Biochemist: How does a nanobody grip a surface that mixes greasy side chains with hydroxyls and backbone groups that need hydrogen-bond partners? That is the problem posed by our target, a surface-adhesin protein E-like domain-containing protein from Melioribacter.

The target is: MLILVYIIQIILPLFQSDSENWVPVENYREGKLYVDASSLKKFDDDYYVWVLEEHDPPVKIESIDKKIYKTKTYFVINKPSKRYSIIQIIFYDINNNVLKSYSYNISEQVKYTSPILEGSKIESVMIQCIMLTDVRKPTNN

The starting nanobody is: EVQLVESGGGLVQTGDSLRLSCAASGSTSPFLEMAWFRQAPGKQRELVARVLLLGSTEYADFAKVRFTISRDTAKQTVYLQMSSLRPEDTAVYYCAVAGLGFSYWGQGTQVTVSS

Co-folded model of the target and the binder:
């Protein structure tokens, strides 16, 4: 009986973490920024990744009546061109209820609309994606 | 449809300040990014600064100290405050918005900095 309860308590947290795995973005010090290592995909030179940002203080925009405590954003990031696009963005309240979601179409002609600037938040996300997928080359080459 | 109206360009002297404005209209969804780009004669168009929907800002290295981007979300207007202008800042400055699967561009406003 006791051994079975102990196994369940260990297994249950692992199953919950396997659905999402929020890894802090190591080179970002201005707030709470994470990438989902479980959903991170690399196809050719593109990274597809969910990014979580926690807002403290929470943020208010006019199109959304409630304060925004978390944002999840689905990015496509291209390292060779140093460009990215946003595919989806989701805003959450304090209780993790979805306040609003926006989805954006990208095409082969306009796949990467935004430049990645040196020192930017999105550059830190890209570096974290590289670290999580390129374990054989820990140097910055 | 999305329309962008830039204003505030002109001829100024080295060391002067200038404020660019861009009013965006024609979208029912919020713009995820509002940005300023510039293109000097014979050069490629380059990002100067951008401001994201939740208010964070990002700058090109040449702009980090001398330029400030801001947005008025109620007016859907983006501003670029430029100070300590130099002749190498001479360019056409373009307003841009993103976040609907397209990039939308204004017609540009000329900034000329004389020595």
């Amino acid at each position: 009986m006791l051994i079975l309860v102990y196994i369940i308590q260990i297994i249950l947290p692992l199953f919950q973490s396997d659905s999402e795995n929020w890894v802090p973005v190591e080179n970002y010090r201005e707030g709470k920024l994470y990438v989902d290592a479980s959903s991170l995909k690399k196809f050719d030179d593109d990274y597809y990744v969910w990014v979580l940002e926690e807002h403290d203080p929470p943020v208010k925009i006019e199109s959304i009546d409630k304060k925004i405590y978390k944002t999840k954003t689905y990015f496509v990031i291209n390292k060779p061109s140093k460009r990215y696009s946003i595919i989806q963005i989701i805003f959450y309240d304090i209780n993790n209820n979805v306040l609003k979601s926006y989805s954006y179409n990208i095409s082969e002609q306009v796949k990467y609309t935004s430049p990645i600037l040196e020192g930017s938040k999105i550059e830190s996300v890209m570096i974290q994606c590289i670290m999580l997928t390129d374990v054989r080359k820990p140097t910055n080459n | 449809e999305v329309q962008l109206v830039e204003s505030g360009g002109g001829l100024v002297q080295t060391g002067d300040s200038l404020r660019l404005s861009c009013a965006a209209s024609g979208s029912t969804s919020p713009f995820l990014e509002m940005a300023w780009f510039r293109q000097a004669p014979g050069k490629q168009r380059e990002l100067v600064a951008r401001v994201l929907l939740l208010g964070s800002t990002e700058y090109a290295d040449f702009a980090k100290v001398r330029f400030t981007i801001s947005r008025d979300t109620a007016k859907q207007t983006v501003y670029l405050q430029m100070s300590s202008l130099r002749p190498e800042d001479t360019a056409v400055y373009y307003c841009a918005v993103a976040g609907l699967g397209f990039s939308y561009w204004g017609q540009g406003t000329q900034v000329t900095v004389s020595s």

Structural biologist: Every structure and outcome here is computed, with no binding measured. Numbering runs sequentially along each chain, not by an antibody scheme.

Biochemist: The first round makes L32D and G99F. In CDR1, L32 rests against the target's I86, I89 and Y104; in CDR3, G99 grazes that tyrosine. Might this variant be expected to bind more poorly?

Structural biologist: Yes, far poorer binding is expected, with no reliable pose. Burying a charge among hydrophobic groups could be costly, but either change may be responsible.

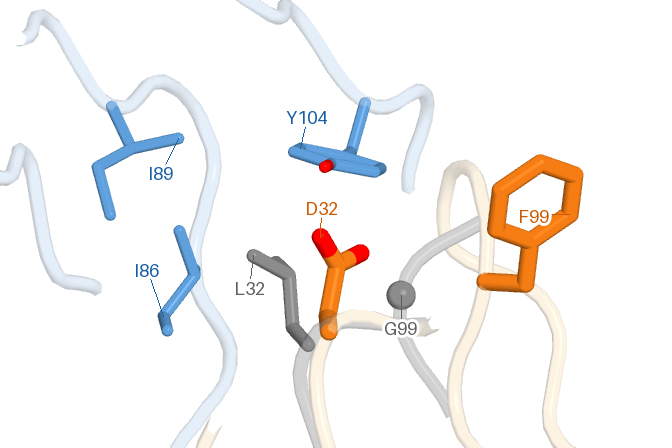
L32D and G99F overlaid on the earlier pose near target I86, I89 and Y104, with old side chains gray, new ones orange and target residues blue. Each close-up shows one of several predicted models, with close polar atoms joined by dashes; only those that persist from model to model count as bonds in the text.

Biochemist: Back on the starting design, tell me what E58K, Y59W and L100Y do to affinity. In CDR2, E58 contacts target S120 and Y59 brushes target L117; CDR3's L100 lies against target Y104.

Structural biologist: They lower predicted affinity sharply. The nanobody's placement becomes uncertain, so contacts offer no explanation.

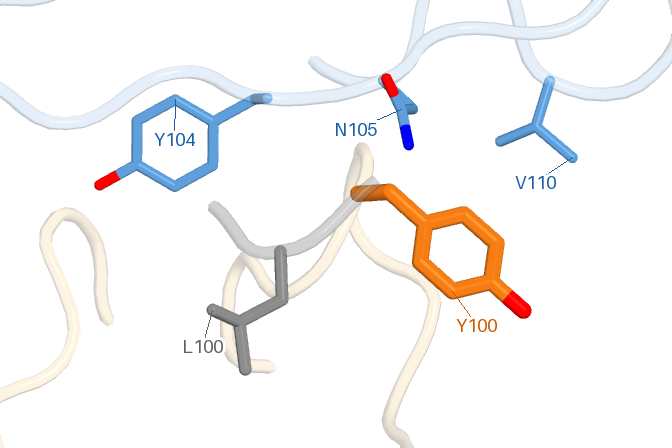
L100Y overlaid on the earlier pose, with target Y104, N105 and V110.

Biochemist: Is E58T alone, replacing the glutamate beside target S120, likely to harm binding?

Structural biologist: Yes, likely very harmful, and no dependable complex emerges. Glutamate's charge or reach may matter more than its modest contact suggests.

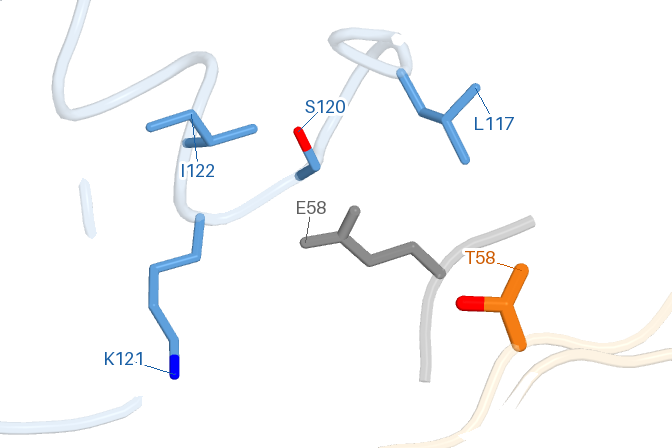
E58T beside target L117, S120, K121 and I122.

Biochemist: Next come L54F and G99W. CDR2's L54 nestles against target H55, V59 and F91, while G99 skims target Y104. Should we expect poorer binding?

Structural biologist: Yes, much poorer binding is predicted, without a settled pose. Either larger side chain might crowd the interface.

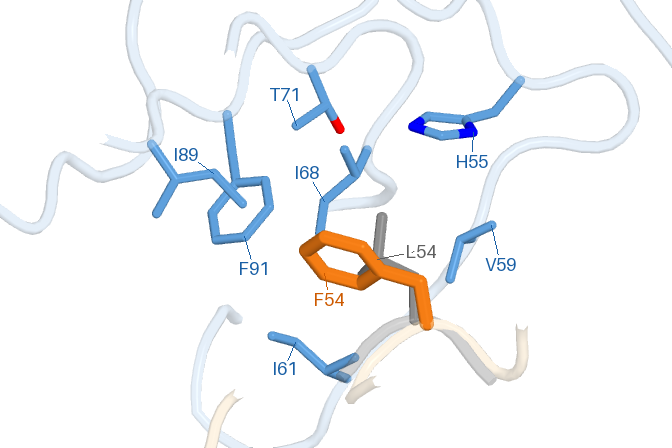
L54F overlaid on the earlier pose, with target residues including H55, V59 and F91.

Biochemist: What do S56L, E58W and L100F do to affinity? CDR2's S56 just reaches target K121, while E58 and L100 meet target S120 and Y104.

Structural biologist: They greatly lower it in the prediction, leaving no trustworthy pose. Given E58T, losing the glutamate might suffice. We keep the starting design.

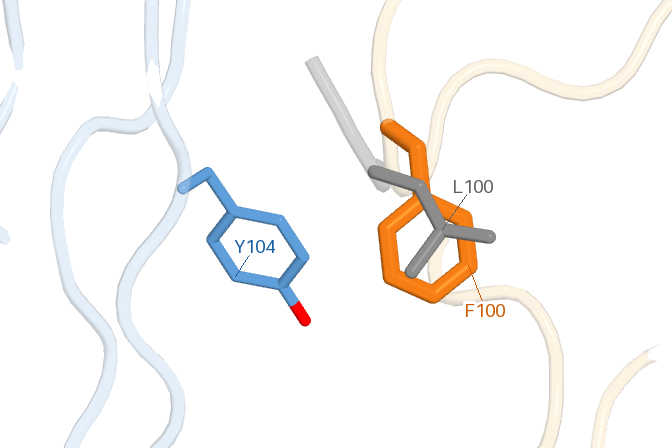
L100F overlaid on the earlier pose beside target Y104.

Biochemist: Are S29R in CDR1 and S103R in CDR3 likely to be harmful? These serines only brush target Y102 and T113, respectively.

Structural biologist: No, likely beneficial. R29 lies against target Y102 and Y104 and hydrogen-bonds to the backbone of the target's own S103. R103 rests on target T113, bonding to its backbone and to neighboring S114. Binder G101 gains a backbone-to-backbone bond with target N105, and binder F102 meets target V110, though binder E33 loses its bond to target Y84. Arginine's reach plausibly helps, but I cannot separate the changes. Both carry forward.

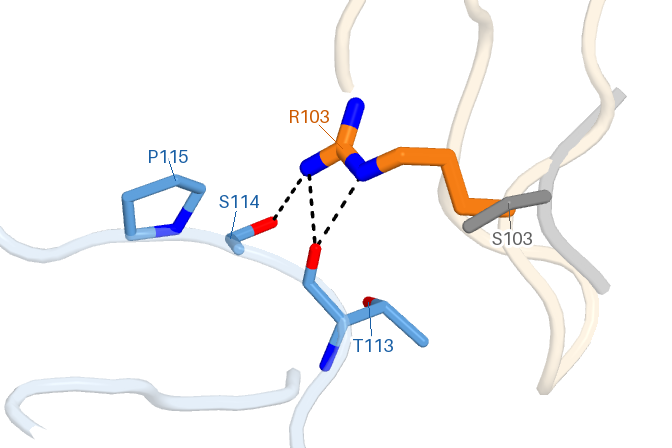
S103R with target T113, S114 and P115.

Biochemist: On that background come L32M, E33Q and E58S. L32 contacts target I86 and Y104, CDR1's E33 hydrogen-bonds to target S114, and E58 now only skims target L117, S120 and K121. Might binding suffer?

Structural biologist: Yes, it should be far poorer, and the pose is unresolved. Removing two negative charges may contribute.

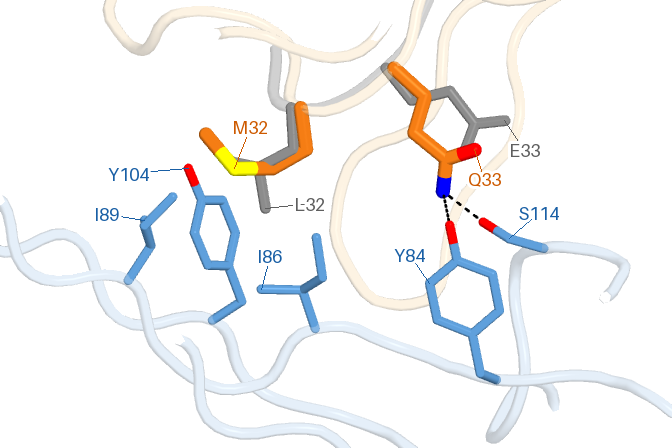
L32M and E33Q near target Y84, I86, Y104 and S114.

Biochemist: Tell me what S56E and E58K do to affinity. Both old residues graze target K121, and E58 also brushes target L117 and S120.

Structural biologist: They lower modelled affinity steeply. E56 contacts target K121 and bonds to its backbone, and K58 leans on target L117. But framework L47 leaves target P115 and L117, binder R50 loses its bond to that proline's backbone, and binder D72 approaches the like-charged target E62. The local gains seem to come at the expense of the wider fit.

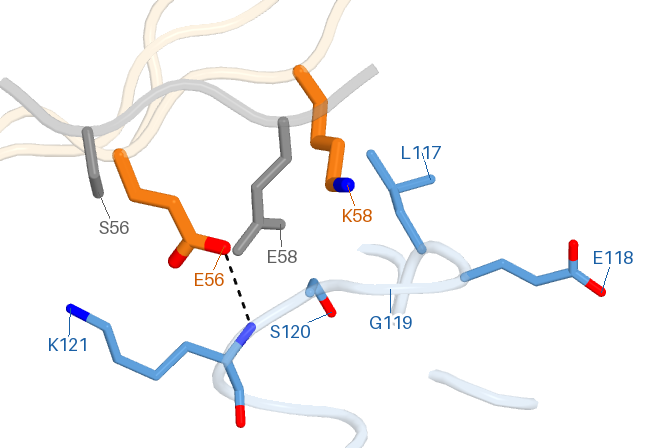
S56E and E58K along target L117 through K121.

Biochemist: Is L54Y likely to hurt binding? The leucine currently touches target V59, I61 and F91.

Structural biologist: Yes, likely harmful. Y54 hydrogen-bonds to target E53 and sits against target H55, V59 and F91, but binder G101 loses its backbone bond to target N105. Accommodating the ring may shift the nanobody, so a new hydrogen bond need not be a net gain.

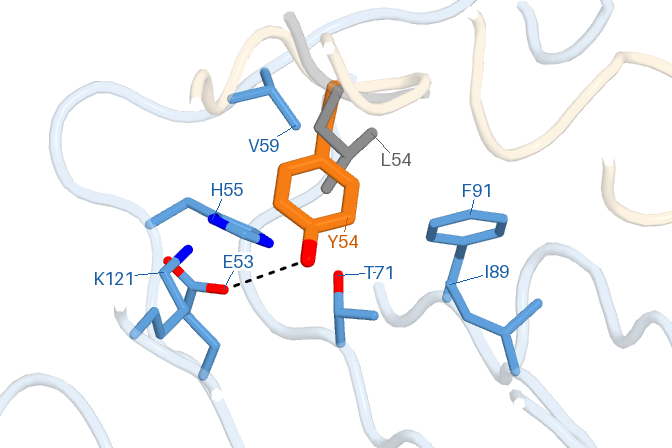
L54Y among target E53, H55, V59 and F91.

Biochemist: Take E58L, Y59M and G101L. E58 and Y59 lightly touch the region around target L117, and CDR3's G101 has that bond to target N105. Might this variant bind more poorly?

Structural biologist: Yes, far poorer binding is expected, with no convincing placement. It fits the other E58 replacements, though the cause isn't isolated.

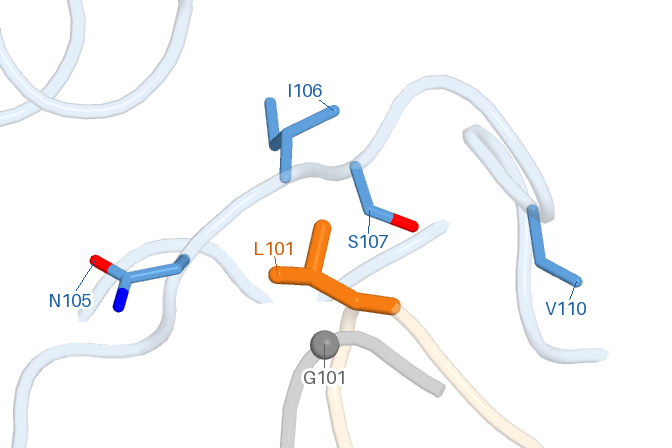
G101L near target N105, I106, S107 and V110.

Biochemist: What does E33K do to affinity, given the glutamate's hydrogen bond to target S114?

Structural biologist: It lowers predicted affinity drastically, and no clear pose remains. Lysine reverses the charge and cannot accept a hydrogen bond; either could matter.

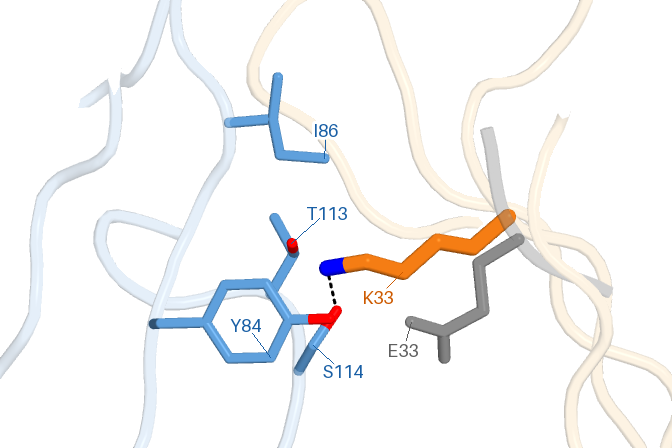
E33K with target Y84, I86, T113 and S114.

Biochemist: Still on the design with both new arginines, is L32Y likely to be harmful? The leucine lies against target I86 and Y104.

Structural biologist: No, likely highly beneficial. Y32 keeps those contacts and hydrogen-bonds to target T113 and the backbone of target I86. Binder E33 regains its bond to target Y84, while binder A98 and F102 pick up target T113 and S107. Tyrosine seems to suit this mixed patch, its ring covering hydrophobic surface while its hydroxyl finds polar partners. It joins the best design so far.

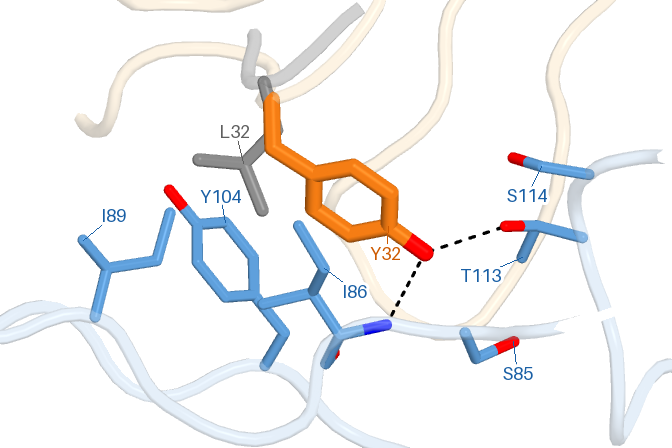
L32Y amid target S85, I86, Y104 and T113.

Biochemist: CDR2's L52 hardly reaches target Y84. Might L52I be expected to weaken binding?

Structural biologist: Yes, poorer binding is expected. I52 makes the same faint contact. Binder L54 gains target T71, but binder Y32 and E33 lose their bonds to target I86 and Y84, and binder A98 leaves target T113. Branching nearer the backbone may nudge the surrounding loops.

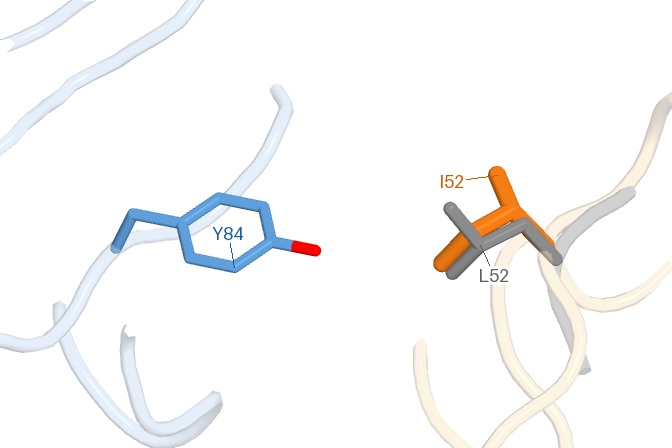
L52I beside target Y84.

Biochemist: Tell me what L53I, Y59R and G101P do to affinity. CDR2's L53 contacts target I61 and F91, Y59 brushes target L117, and G101 bonds to target N105.

Structural biologist: They raise predicted affinity, and all three are kept. I53 sits against target I89 and F91, while R59 still only brushes target L117. P101, lacking an amide hydrogen, skims target N105, S107 and V110 without the backbone bond, and binder R29 leaves target Y102. The contacts don't readily explain the gain; a snugger isoleucine or a proline-stiffened loop are possibilities.

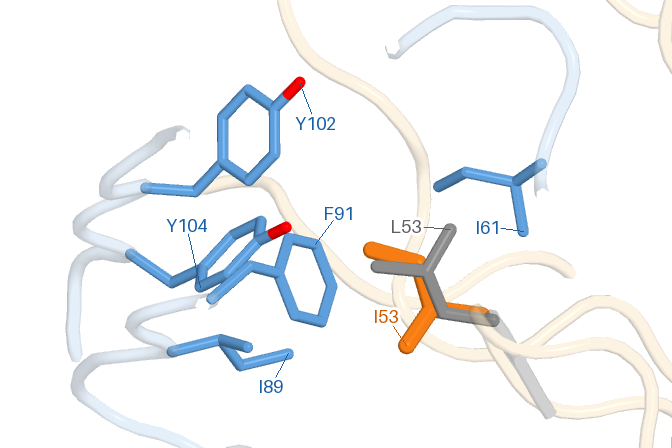
L53I near target I61, I89 and F91.

Biochemist: Are L52V and F102L likely to harm binding? L52 grazes target Y84, and CDR3's F102 rests on target V110.

Structural biologist: Yes, likely harmful. V52 has no consistent target contact, while L102 retains target V110. Target I61 trades binder L54 for binder I53. As with L52I, branching near the backbone may disturb CDR2, but losing the phenylalanine ring could also matter.

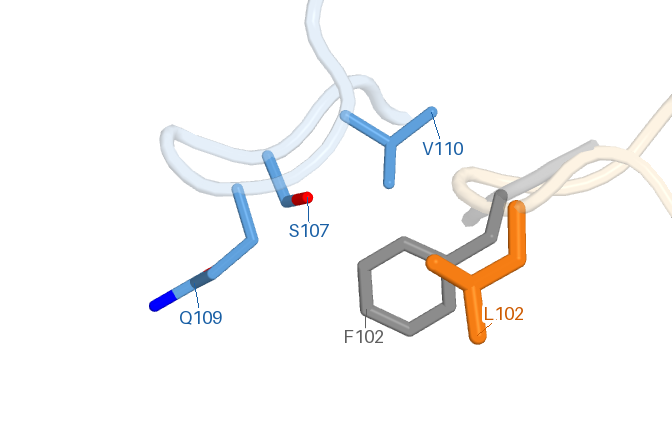
F102L with target S107, Q109 and V110.

Biochemist: Now E33Q, E58I and R103S. E33 bonds to target Y84 and S114, E58 skims target L117, S120 and K121, and R103 bonds to target T113 and S114. Would you expect poorer binding?

Structural biologist: Yes, it should be much poorer, with no credible pose. Serine probably cannot span arginine's contacts, and both glutamates have already appeared sensitive to replacement.

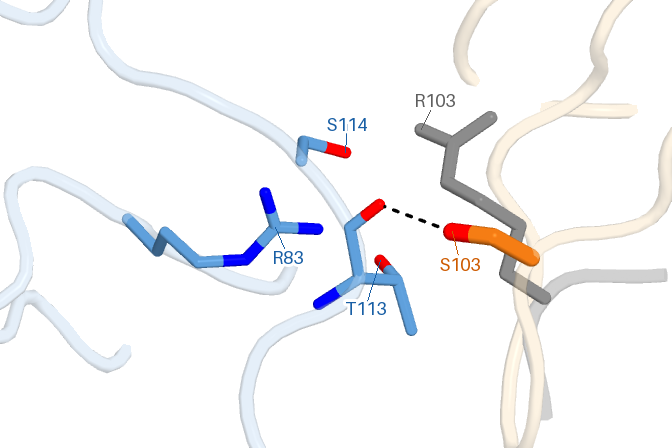
R103S near target R83, T113 and S114.

Biochemist: What does R50F do to affinity? This CDR2 arginine hydrogen-bonds to the backbone of target P115.

Structural biologist: It lowers computed affinity substantially. F50 meets target L117, but its side chain cannot donate that bond. Binder F37 and I53 lose target P115 and I89, binder Y32 loses its bond to target I86, and binder D72 nears the acidic target E62. I infer that R50 helps orient the interface.

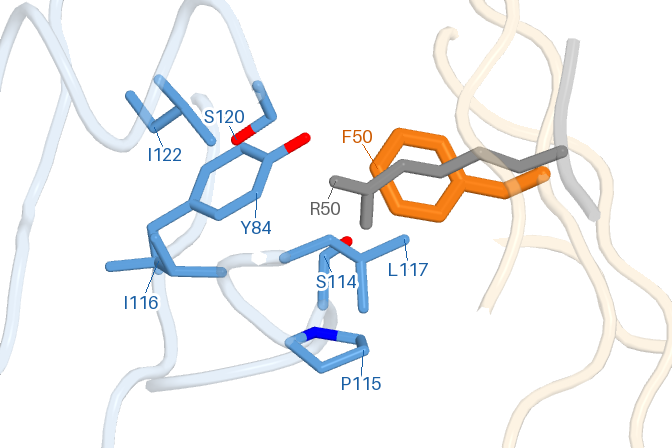
R50F among target Y84, P115 and L117.

Biochemist: Are R29I, Y32R and R50Y likely to be harmful? The old residues bond to the target backbone at S103, I86 and P115, respectively. R29 and Y32 also contact target Y104, and Y32 bonds to target T113.

Structural biologist: Yes, likely severely harmful, and the nanobody cannot be placed with confidence. Disrupting several backbone contacts at once is a plausible cause.

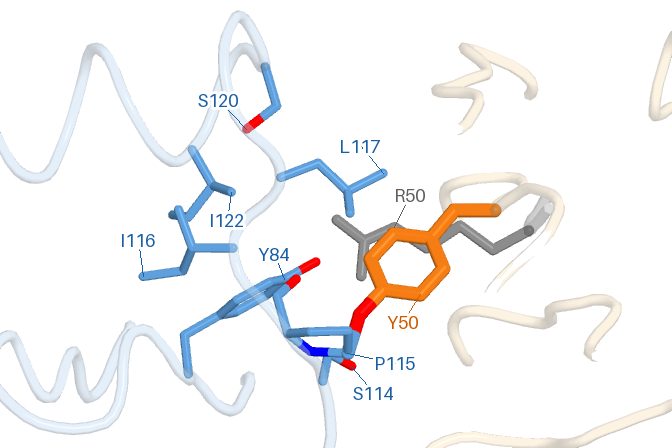
R50Y among target Y84, S114, P115 and L117.

Biochemist: Which design comes out best overall?

Structural biologist: The one carrying S29R, L32Y, L53I, Y59R, G101P and S103R. It has a confidently modelled interface and is predicted to bind far better than the start.

Its sequence is: EVQLVESGGGLVQTGDSLRLSCAASGSTRPFYEMAWFRQAPGKQRELVARVLILGSTERADFAKVRFTISRDTAKQTVYLQMSSLRPEDTAVYYCAVAGLPFRYWGQGTQVTVSS

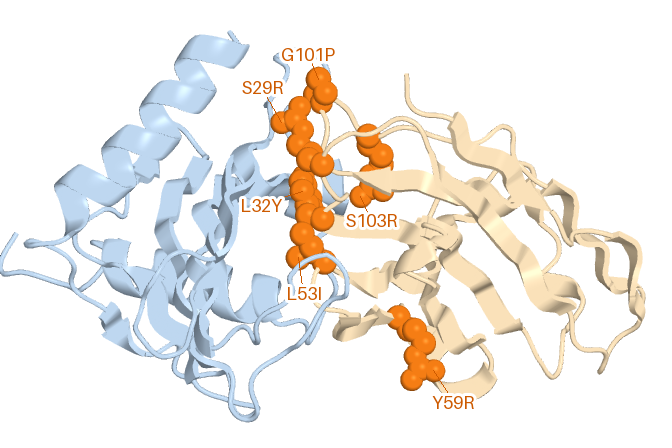
The final complex, with the target pale blue, the binder pale orange and side chains differing from the start as orange spheres.

Biochemist: So what does this target want from a binder?

Structural biologist: The predictions favor hydrophobic contact combined with hydrogen bonds to the target's backbone and hydroxyls. Binder Y32 is the clearest case, doing both around target I86, Y104 and T113. They also favor glutamate at binder position 33 for target Y84 and S114, and arginines reaching the target backbone from position 50 and, judged as a pair, positions 29 and 103.

For hydrophobic contact, the favored design sets aliphatic I53 and L54 around target F91, framework F37 and L47 on target P115, and F102 on target V110. The gain from binder I53, R59 and P101 belongs to them as a group.

The predictions argue against reversing the charge at binder position 33, aromatic rings at 50 or 54, and beta-branching at 52. Charged residues at 32 also fare badly, though only tried alongside other changes. Finally, they favor keeping binder E58: its contacts look minor, yet every variant replacing it is predicted to bind far worse.